# Antibody contacts on bacteriophage lambda head decoration protein D

The binder covers a surface of bacteriophage lambda head decoration protein D made up of a long loop, the helical segments on either side of it, and a neighboring strand. It is an antibody Fv with a heavy chain (HC) and a light chain (LC). All structures and binding effects described here are inferred by computation, not observed in experiments.

Target sequence: MSELSKSLGTMEYDGLIADINPKLVVSGGTLRKLGAAGTIKRGTILAKSGGTAGDNKLVALGTAASGDTETLTAYAILCDDVEVGTTDDVTVPVYLAGCFNLNKCVTINDHTITEAEKDALRNGGIFFKAAAPAL

Starting design: VH: EVQLVQSGAEVKKPGSSVKVSCKASGGIFGRYSFSWVRQAPGQGLEWMGVIIPSADIINYAQKFQGRVTITADESTSTAYMELSSLRSEDTAVYYCARRPLVEDDDTNIYWGQGTLVTVSS VL: NFMLTQPHSVSESPGKTVTISCTRSSGSIGGNNVQWYQQRPGSAPTTVIYENSKRQSGVPDRFSGSIDSSSNSASLTISGLKTEDEADYYCQSSEPFSYARVFGGGTKLTVL

In silico complex, binder last:
């Protein structure tokens, strides 16, 4: 009987979760409705809308801010694939903290994840670990 | 330093297939997306598809859906594009391009040197 | 999907400034990142601008990119033109969640 560390839930399943420490924190998050229907994939980094024009909703990282009075701050990681339409926001589970494999995270619009965005995620409790197999 | 080296030119008959390789040097292979873009003689650039190997994302332009297959081999740091059922209008230079997913040491988008595929009877 | 329209050609004298436009037919130009590529005759493309206005490493700061929401267009501006800038220039944008990418038709820049 194999006693090697085998499947460890979601961490072994698709490689998004890189370590059991720090502990995962999952919460509800409201995804903003889209201009055209789309599927936002598990592992998408989410930004939170703030500033004077902000609405506290989540959007995929790579979304353009609405004018210069909305700020989009990297905030969470999407737990599961979610279809989002044009009429209603969608409230879904998101990771607020944990240790993740950056190579399994994605953005939209050809956006390259910046050091500032990684720092914002770290300040909120989301840490990244370089996974060797992803090399 | 960073190079995308593509396989050599090919001459193909209509109805056959071609598989072009794009070997990436430098950087961590799993931190990039790879696009395939072609250019027919005297024409502009035409996007064919993208692969994001680490996220298991593959997407093709509608025009090529069903004829194109894009794959990657992380162990050799190589992306591939295979185009089947070749016709004369598929004569073009085929390029790979590599885009960083993460801002590390190198945020540059690099292009391969191109691979001429000639489809003639 | 959408189209990106560029002028077929532009020309200007050495030392002057040229602007190449890229107009998006549907959807917001500012909602999706725009890249600009340079292609010299007989050569592979190279990247000059990514994510609307960011210069690729090694690209002179006389190259700049911008977005104009009112005309739904992106622009590549080249100041201090040099004869080596003579090339074809392509803009490229995308749709957010389909990963579909579209190139403009290209603009031939002639430096007279």
């Amino acid at each position: 009987m194999s006693e090697l560390s085998k499947s460890l839930g979601t961490m072994e399943y698709d490689g998004l979760i890189a370590d059991i420490n720090p502990k995962l924190v999952v919460s509800g998050g409201t995804l903003r409705k889209l201009g055209a229907a789309g599927t936002i994939k598990r592992g998408t980094i989410l930004a939170k809308s703030g500033g004077t024009a902000g609405d506290n909703k989540l959007v995929a990282l790579g979304t353009a801010a609405s004018g210069d009075t909305e700020t989009l701050t990297a905030y969470a990681i999407l737990c599961d694939d979610v279809e989002v339409g044009t009429t209603d926001d969608v409230t879904v589970p998101v990771y607020l903290a944990g240790c993740f494999n950056l190579n399994k995270c994605v953005t939209i619009n050809d956006h390259t994840i910046t050091e500032a965005e990684k720092d914002a995620l770290r300040n909120g409790g989301i840490f990244f670990k370089a996974a060797a197999p992803a090399l | 330093e960073v190079q995308l080296v593509q396989s050599g030119a090919e001459v193909k008959k209509p109805g056959s297939s071609v598989k072009v390789s794009c070997k990436a040097s430098g950087g961590i292979f799993g931190r990039y997306s790879f696009s395939w873009v072609r250019q027919a003689p005297g024409q502009g650039l035409e996007w064919m598809g993208v692969i994001i190997p680490s996220a298991d994302i593959i997407n093709y332009a509608q025009k090529f859906q069903g004829r194109v297959t894009i794959t990657a081999d992380e162990s050799t740091s190589t992306a591939y594009m295979e185009l089947s059922s070749l016709r004369s209008e598929d004569t073009a230079v085929y390029y790979c391009a590599r885009r960083p997913l993460v801002e590390d040491d190198d945020t540059n988008i690099y292009w391969g040197q191109g691979t001429l595929v000639t489809v003639s009877s | 999907n959408f189209m990106l329209t560029q002028p077929h050609s532009v020309s200007e004298s050495p030392g002057k400034t040229v602007t190449i436009s890229c107009t998006r037919s549907s959807g917001s130009i500012g909602g999706n990142n725009v890249q600009w590529y340079q292609q010299r005759p007989g050569s592979a493309p190279t990247t000059v601008i990514y994510e609307n206005s960011k210069r690729q490493s090694g690209v002179p700061d006389r190259f700049s990119g911008s977005i104009d929401s009112s005309s739904n267009s992106a622009s590549l501006t080249i100041s201090g033109l040099k004869t080596e800038d003579e090339a074809d220039y392509y803009c490229q944008s995308s749709e957010p969640f389909s990963y579909a990418r579209v190139f403009g038709g290209g603009t031939k820049l002639t430096v007279l």

Numbering runs sequentially along each chain and follows no antibody scheme. Binder residues carry HC or LC, and residues without a prefix belong to the target. Each variant is made from and compared with the parent, the best design so far.

## The long loop and the helix before it

The first variant has serine in place of LC Pro96, a CDR-L3 residue that only grazes target Ile108 and Asn109. It ranks about the same as the parent and is not adopted. The serine rests against Ile108 and hydrogen bonds to Asn109, as LC Asn32 now does too, while LC Glu51 loses its bond to His111. These gains and losses may cancel.

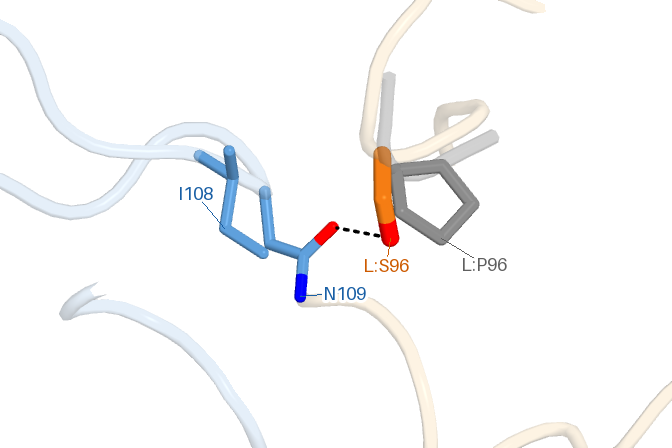
Serine in place of LC Pro96, with the old side chain gray, the new one orange, and target Ile108 and Asn109 blue. Throughout, dashed lines are the polar contacts of just the one model drawn; the text follows the consensus of the predictions, so the two can differ.

The next variant pairs glutamine in place of HC Ser33, which has no steady contact from CDR-H1, with tyrosine in place of LC Asn32, which lies against Asn109 from CDR-L1. It is predicted to bind better and becomes the parent. The glutamine hydrogen bonds to Asp110, plausibly because it reaches farther than serine, while the tyrosine only brushes Asn109. Elsewhere, HC Arg99 gains a bond to Thr112, and HC Ile28 meets Ala132 and Pro133. This comparison cannot divide the credit between the edits.

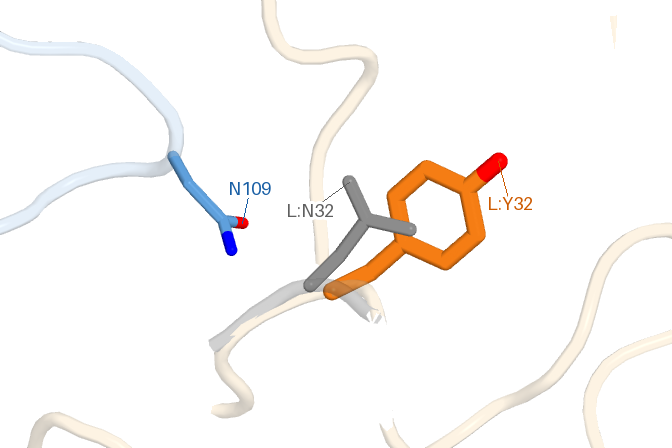
Tyrosine in place of LC Asn32, beside target Asn109.

Aspartate in place of HC Arg31 alters a CDR-H1 residue that hydrogen bonds to Asn103 in the target helix. By the model, this variant is less likely to bind, so arginine stays. Aspartate keeps the bond, though HC Ile28 loses its packing on Ala131 through Pro133. The direct contact does not explain the decline, which may reflect the reversal of charge.

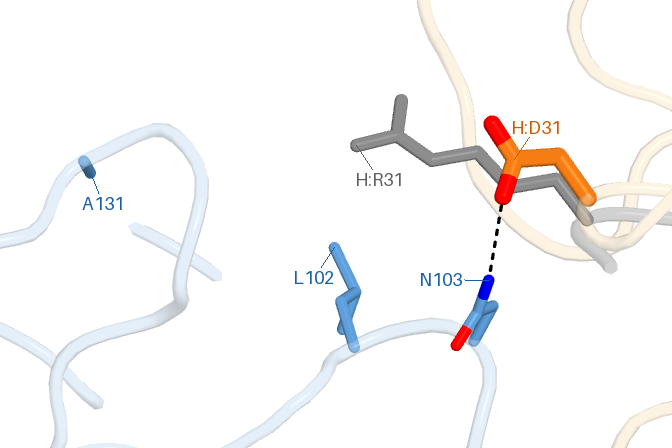
Aspartate in place of HC Arg31, with target Leu102, Asn103 and Ala131.

In CDR-H3, serine in place of HC Arg99 replaces a side chain that lies against Asp110, forms a salt bridge with it, and hydrogen bonds to its backbone and to Thr112. The variant ranks worse and is dropped. Serine makes no lasting target contact, probably because it is too short, and it offers no charge to complement Asp110.

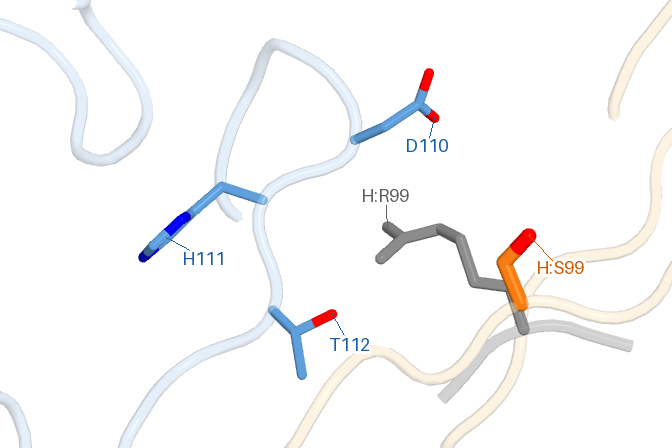
Serine in place of HC Arg99, near target Asp110, His111 and Thr112.

Another variant combines aspartate in place of LC Asn33 with leucine in place of LC Gln92. In the parent, the CDR-L1 asparagine packs against and hydrogen bonds with Asn109, and the CDR-L3 glutamine bonds to Asp110. Predicted binding is far worse, and neither edit is kept. The model cannot place this variant reliably, so its contacts are unknown. Both edits remove a hydrogen bond donor and one adds negative charge near Asp110, but their separate costs are unresolved.

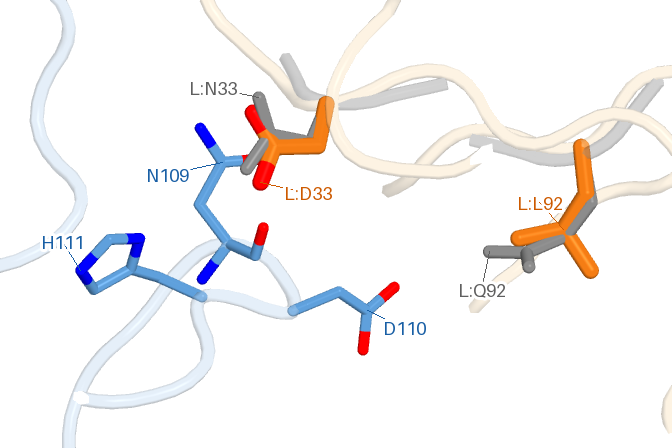
Aspartate in place of LC Asn33 and leucine in place of LC Gln92, laid onto the parent's pose with target Asn109, Asp110 and His111.

## Around Asn103, Asn109 and Asp110

Leucine in place of HC Ser54 comes together with tyrosine in place of LC Arg101. The CDR-H2 serine sits against Asn103, bonds to that residue's backbone, and uses its own backbone to bond to Lys104. The CDR-L3 arginine forms a salt bridge with Asp110. The pair ranks worse, leaving the parent unchanged. Leucine touches Asn103 and Lys104 and retains the bond to Lys104, while tyrosine merely leans on Asp110. The lost salt bridge is a plausible cause, though this variant does not isolate it.

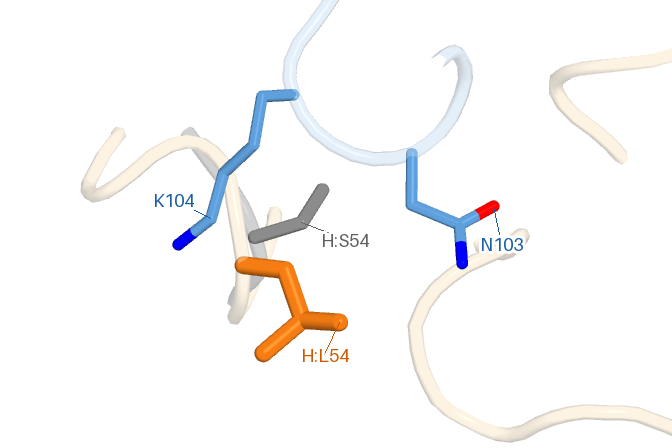
Leucine in place of HC Ser54, beside target Asn103 and Lys104.

Asparagine in place of LC Tyr32 restores the starting residue at a position now in faint contact with Asn109. This variant is predicted to bind worse, so tyrosine remains. Asparagine again packs against Asn109, but LC Asn33 trades some of its Asn109 contacts for a bond to the Asp110 backbone, and LC Glu51 trades its His111 bond for one to Thr112. The tyrosine therefore contributes in its own right, perhaps by positioning its neighbors.

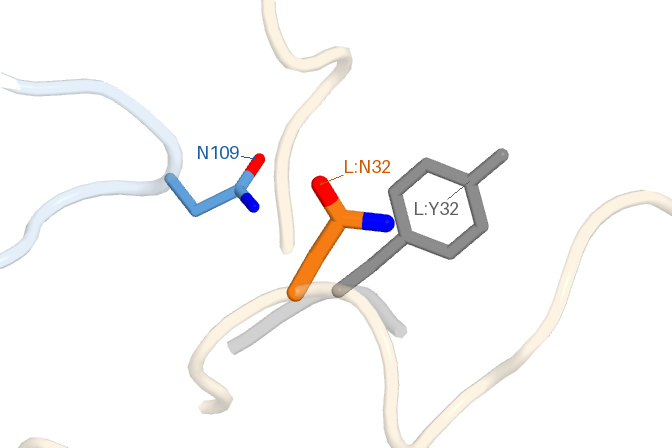
Asparagine in place of LC Tyr32, next to target Asn109.

Tyrosine in place of LC Arg101, a salt bridge partner of Asp110, is then tested alone. The variant is far less likely to bind, by the model, and is discarded. No dependable bound structure emerges, which suggests that the charge pair helps anchor the complex. The milder decline alongside HC Leu54 hints that the leucine partly compensates.

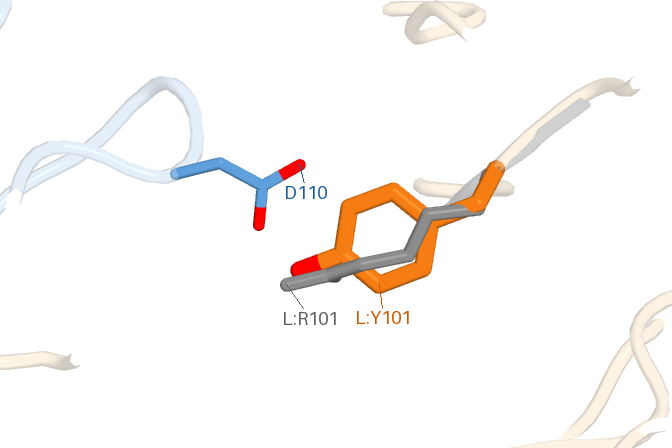
Tyrosine in place of LC Arg101, superimposed on the parent's pose with target Asp110.

Lysine in place of HC Ser54 revisits the contact with Asn103 and Lys104. The ranking is essentially unchanged, and serine is retained. Lysine still touches Asn103 and bonds to Lys104 through its backbone. The bond to the Asn103 backbone disappears, as do bonds from LC Gln35 and LC Gln92 to Asp110, so these seem dispensable in this setting.

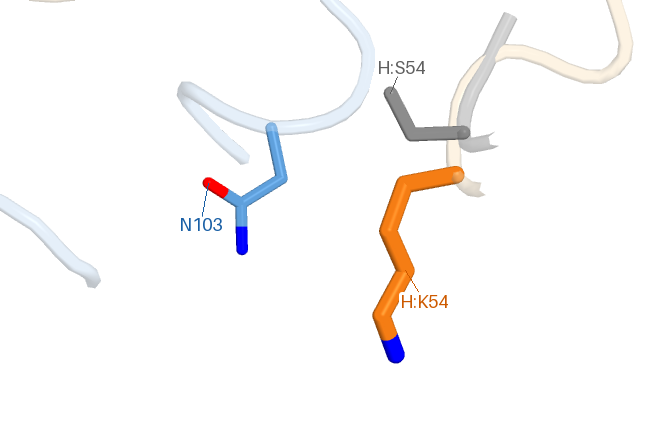
Lysine in place of HC Ser54, beside target Asn103.

Arginine in place of LC Tyr32 and glycine in place of LC Arg101 change, respectively, the light touch on Asn109 and a salt bridge to Asp110. Together they rank far worse and are not carried forward. The model finds no trustworthy placement. Losing LC Arg101 again seems a likely cause, and a new arginine in CDR-L1 does not rescue it, although removing the tyrosine may also hurt.

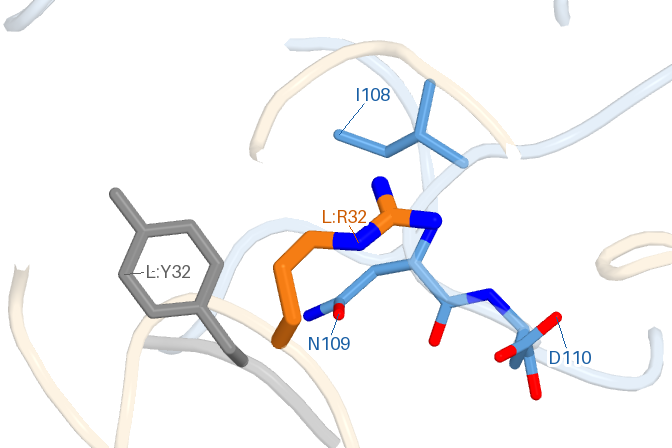
Arginine in place of LC Tyr32, overlaid on the parent's pose with target Ile108, Asn109 and Asp110.

## The flanks of the long loop

One variant carries asparagine in place of HC Glu103 and isoleucine in place of LC Phe97. The CDR-H3 glutamate pairs backbone to backbone with Ile113, touches Thr114 and bonds to the Glu115 backbone. The CDR-L3 phenylalanine covers a hydrophobic patch of Leu34, Ile40, Ala60 and Ile108. Predicted binding is about equal, and the parent stands. Asparagine preserves only the backbone pairing, while isoleucine contacts Leu34, Gly38 and Ile108. The edits may be tolerated because the pairing needs no particular side chain and the patch keeps a nonpolar partner.

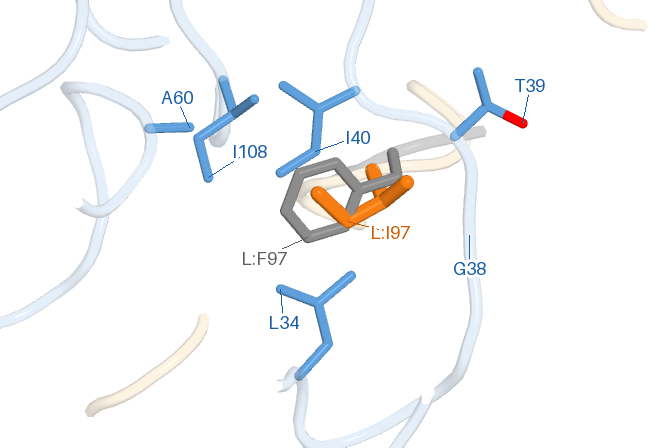
Isoleucine in place of LC Phe97, among target Leu34, Gly38, Thr39, Ile40, Ala60 and Ile108.

Tyrosine in place of LC Gly31 adds a side chain to a CDR-L1 residue whose backbone bonds to Asn109. The result ranks worse, and glycine stays. That bond survives, but the ring gains no steady contact, HC Ile28 leaves Ala132, and LC Gln35 releases Asp110. The contacts give no clear explanation, though the CDR may favor glycine's backbone flexibility.

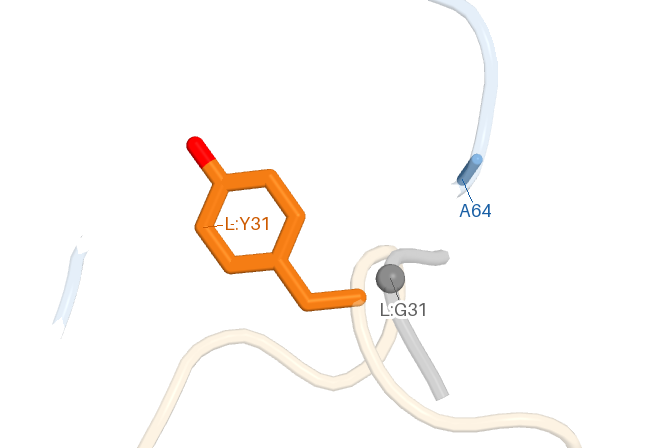
Tyrosine in place of LC Gly31, with target Ala64.

Asparagine in place of LC Gln56 shortens a CDR-L2 residue that has no stable contact with the target. By the model, the variant is more likely to bind, and it becomes the parent. The asparagine makes no steady contact either. Elsewhere, HC Arg31 settles against Asn103 and HC Ile57 against Val106, while HC Ile28 leaves Ala131 through Pro133, so that packing appears unnecessary. Any benefit is presumably indirect, and its mechanism is unclear.

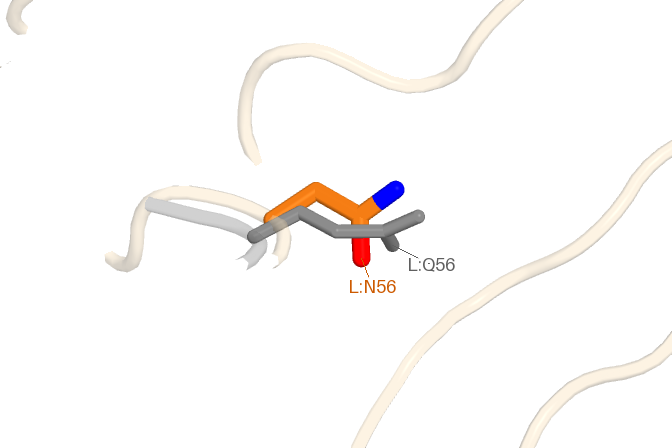
Asparagine in place of LC Gln56, with no target residue near enough to draw.

Aspartate in place of HC Arg31 returns, now with threonine in place of LC Ser53. In this parent the arginine rests on Leu102 and Asn103, and the CDR-L2 serine has no consistent target partner. The combination is predicted to bind worse and is set aside. Aspartate hydrogen bonds to Asn103 but lacks the arginine's packing, and threonine gains no contact. The earlier single edit points toward the aspartate as the cause, without clearing the threonine.

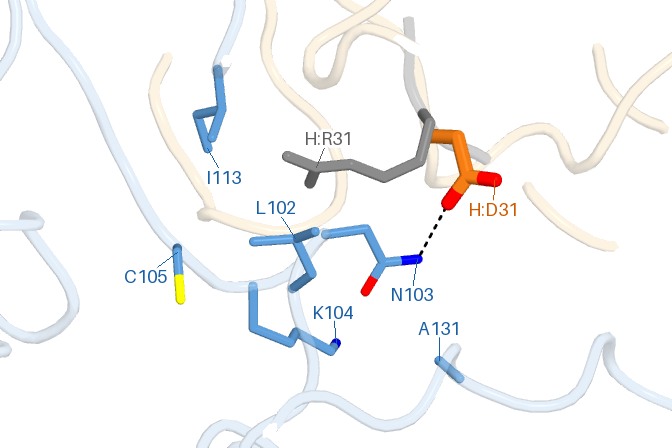
Aspartate in place of HC Arg31, with target residues including Leu102, Asn103 and Lys104.

Asparagine in place of LC Ser94 enlarges a CDR-L3 residue that only skims Asn109 and Asp110. This variant ranks better and is adopted. The new amide hydrogen bonds to Asn109, while LC Pro96 gains packing against Asn109 and LC Phe97 against Gly38. The longer polar side chain probably spans a gap that serine cannot.

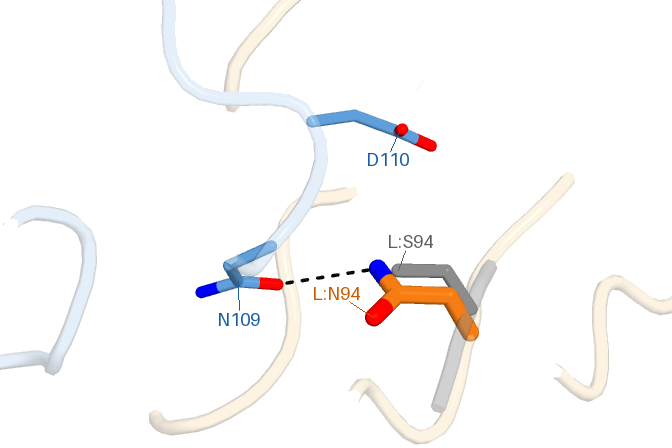
Asparagine in place of LC Ser94, beside target Asn109 and Asp110.

## The interface as a whole

The best design has glutamine in place of HC Ser33, tyrosine in place of LC Asn32, asparagine in place of LC Gln56 and asparagine in place of LC Ser94. It is predicted to bind far better than the starting design, and its interface is modelled with confidence.

Final design: VH: EVQLVQSGAEVKKPGSSVKVSCKASGGIFGRYQFSWVRQAPGQGLEWMGVIIPSADIINYAQKFQGRVTITADESTSTAYMELSSLRSEDTAVYYCARRPLVEDDDTNIYWGQGTLVTVSS VL: NFMLTQPHSVSESPGKTVTISCTRSSGSIGGYNVQWYQQRPGSAPTTVIYENSKRNSGVPDRFSGSIDSSSNSASLTISGLKTEDEADYYCQSNEPFSYARVFGGGTKLTVL

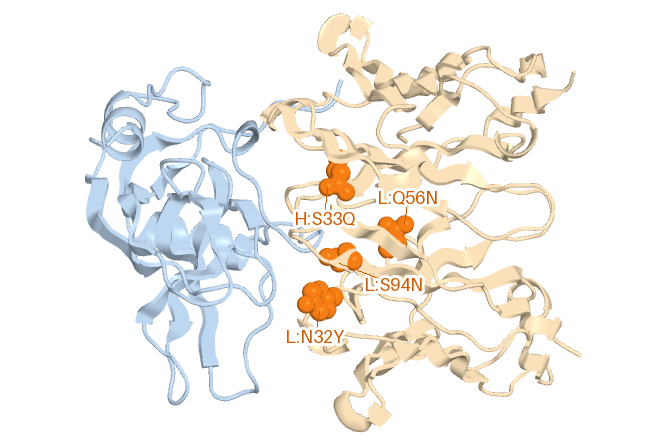
The final complex, with the target pale blue, the binder pale orange, and side chains that differ from the start as orange spheres.

The predictions favor a binder that grips the target loop from Asn109 to Ile113. At Asp110 they favor long, positively charged partners at HC Arg99 and LC Arg101, with HC Gln33 adding a hydrogen bond. At Asn109 they favor neutral amides at LC Asn33 and LC Asn94, with LC Gly31 and LC Tyr32 alongside. The backbones of HC Leu101 and HC Glu103 pair with Ile113, and a nonpolar side chain such as LC Phe97 suits the patch around Leu34 and Ile108.

The predictions disfavor removing either arginine from Asp110, replacing the amides of LC Asn33 and LC Gln92 together with aspartate and leucine, and putting aspartate in place of HC Arg31 or a bulky ring in place of LC Gly31.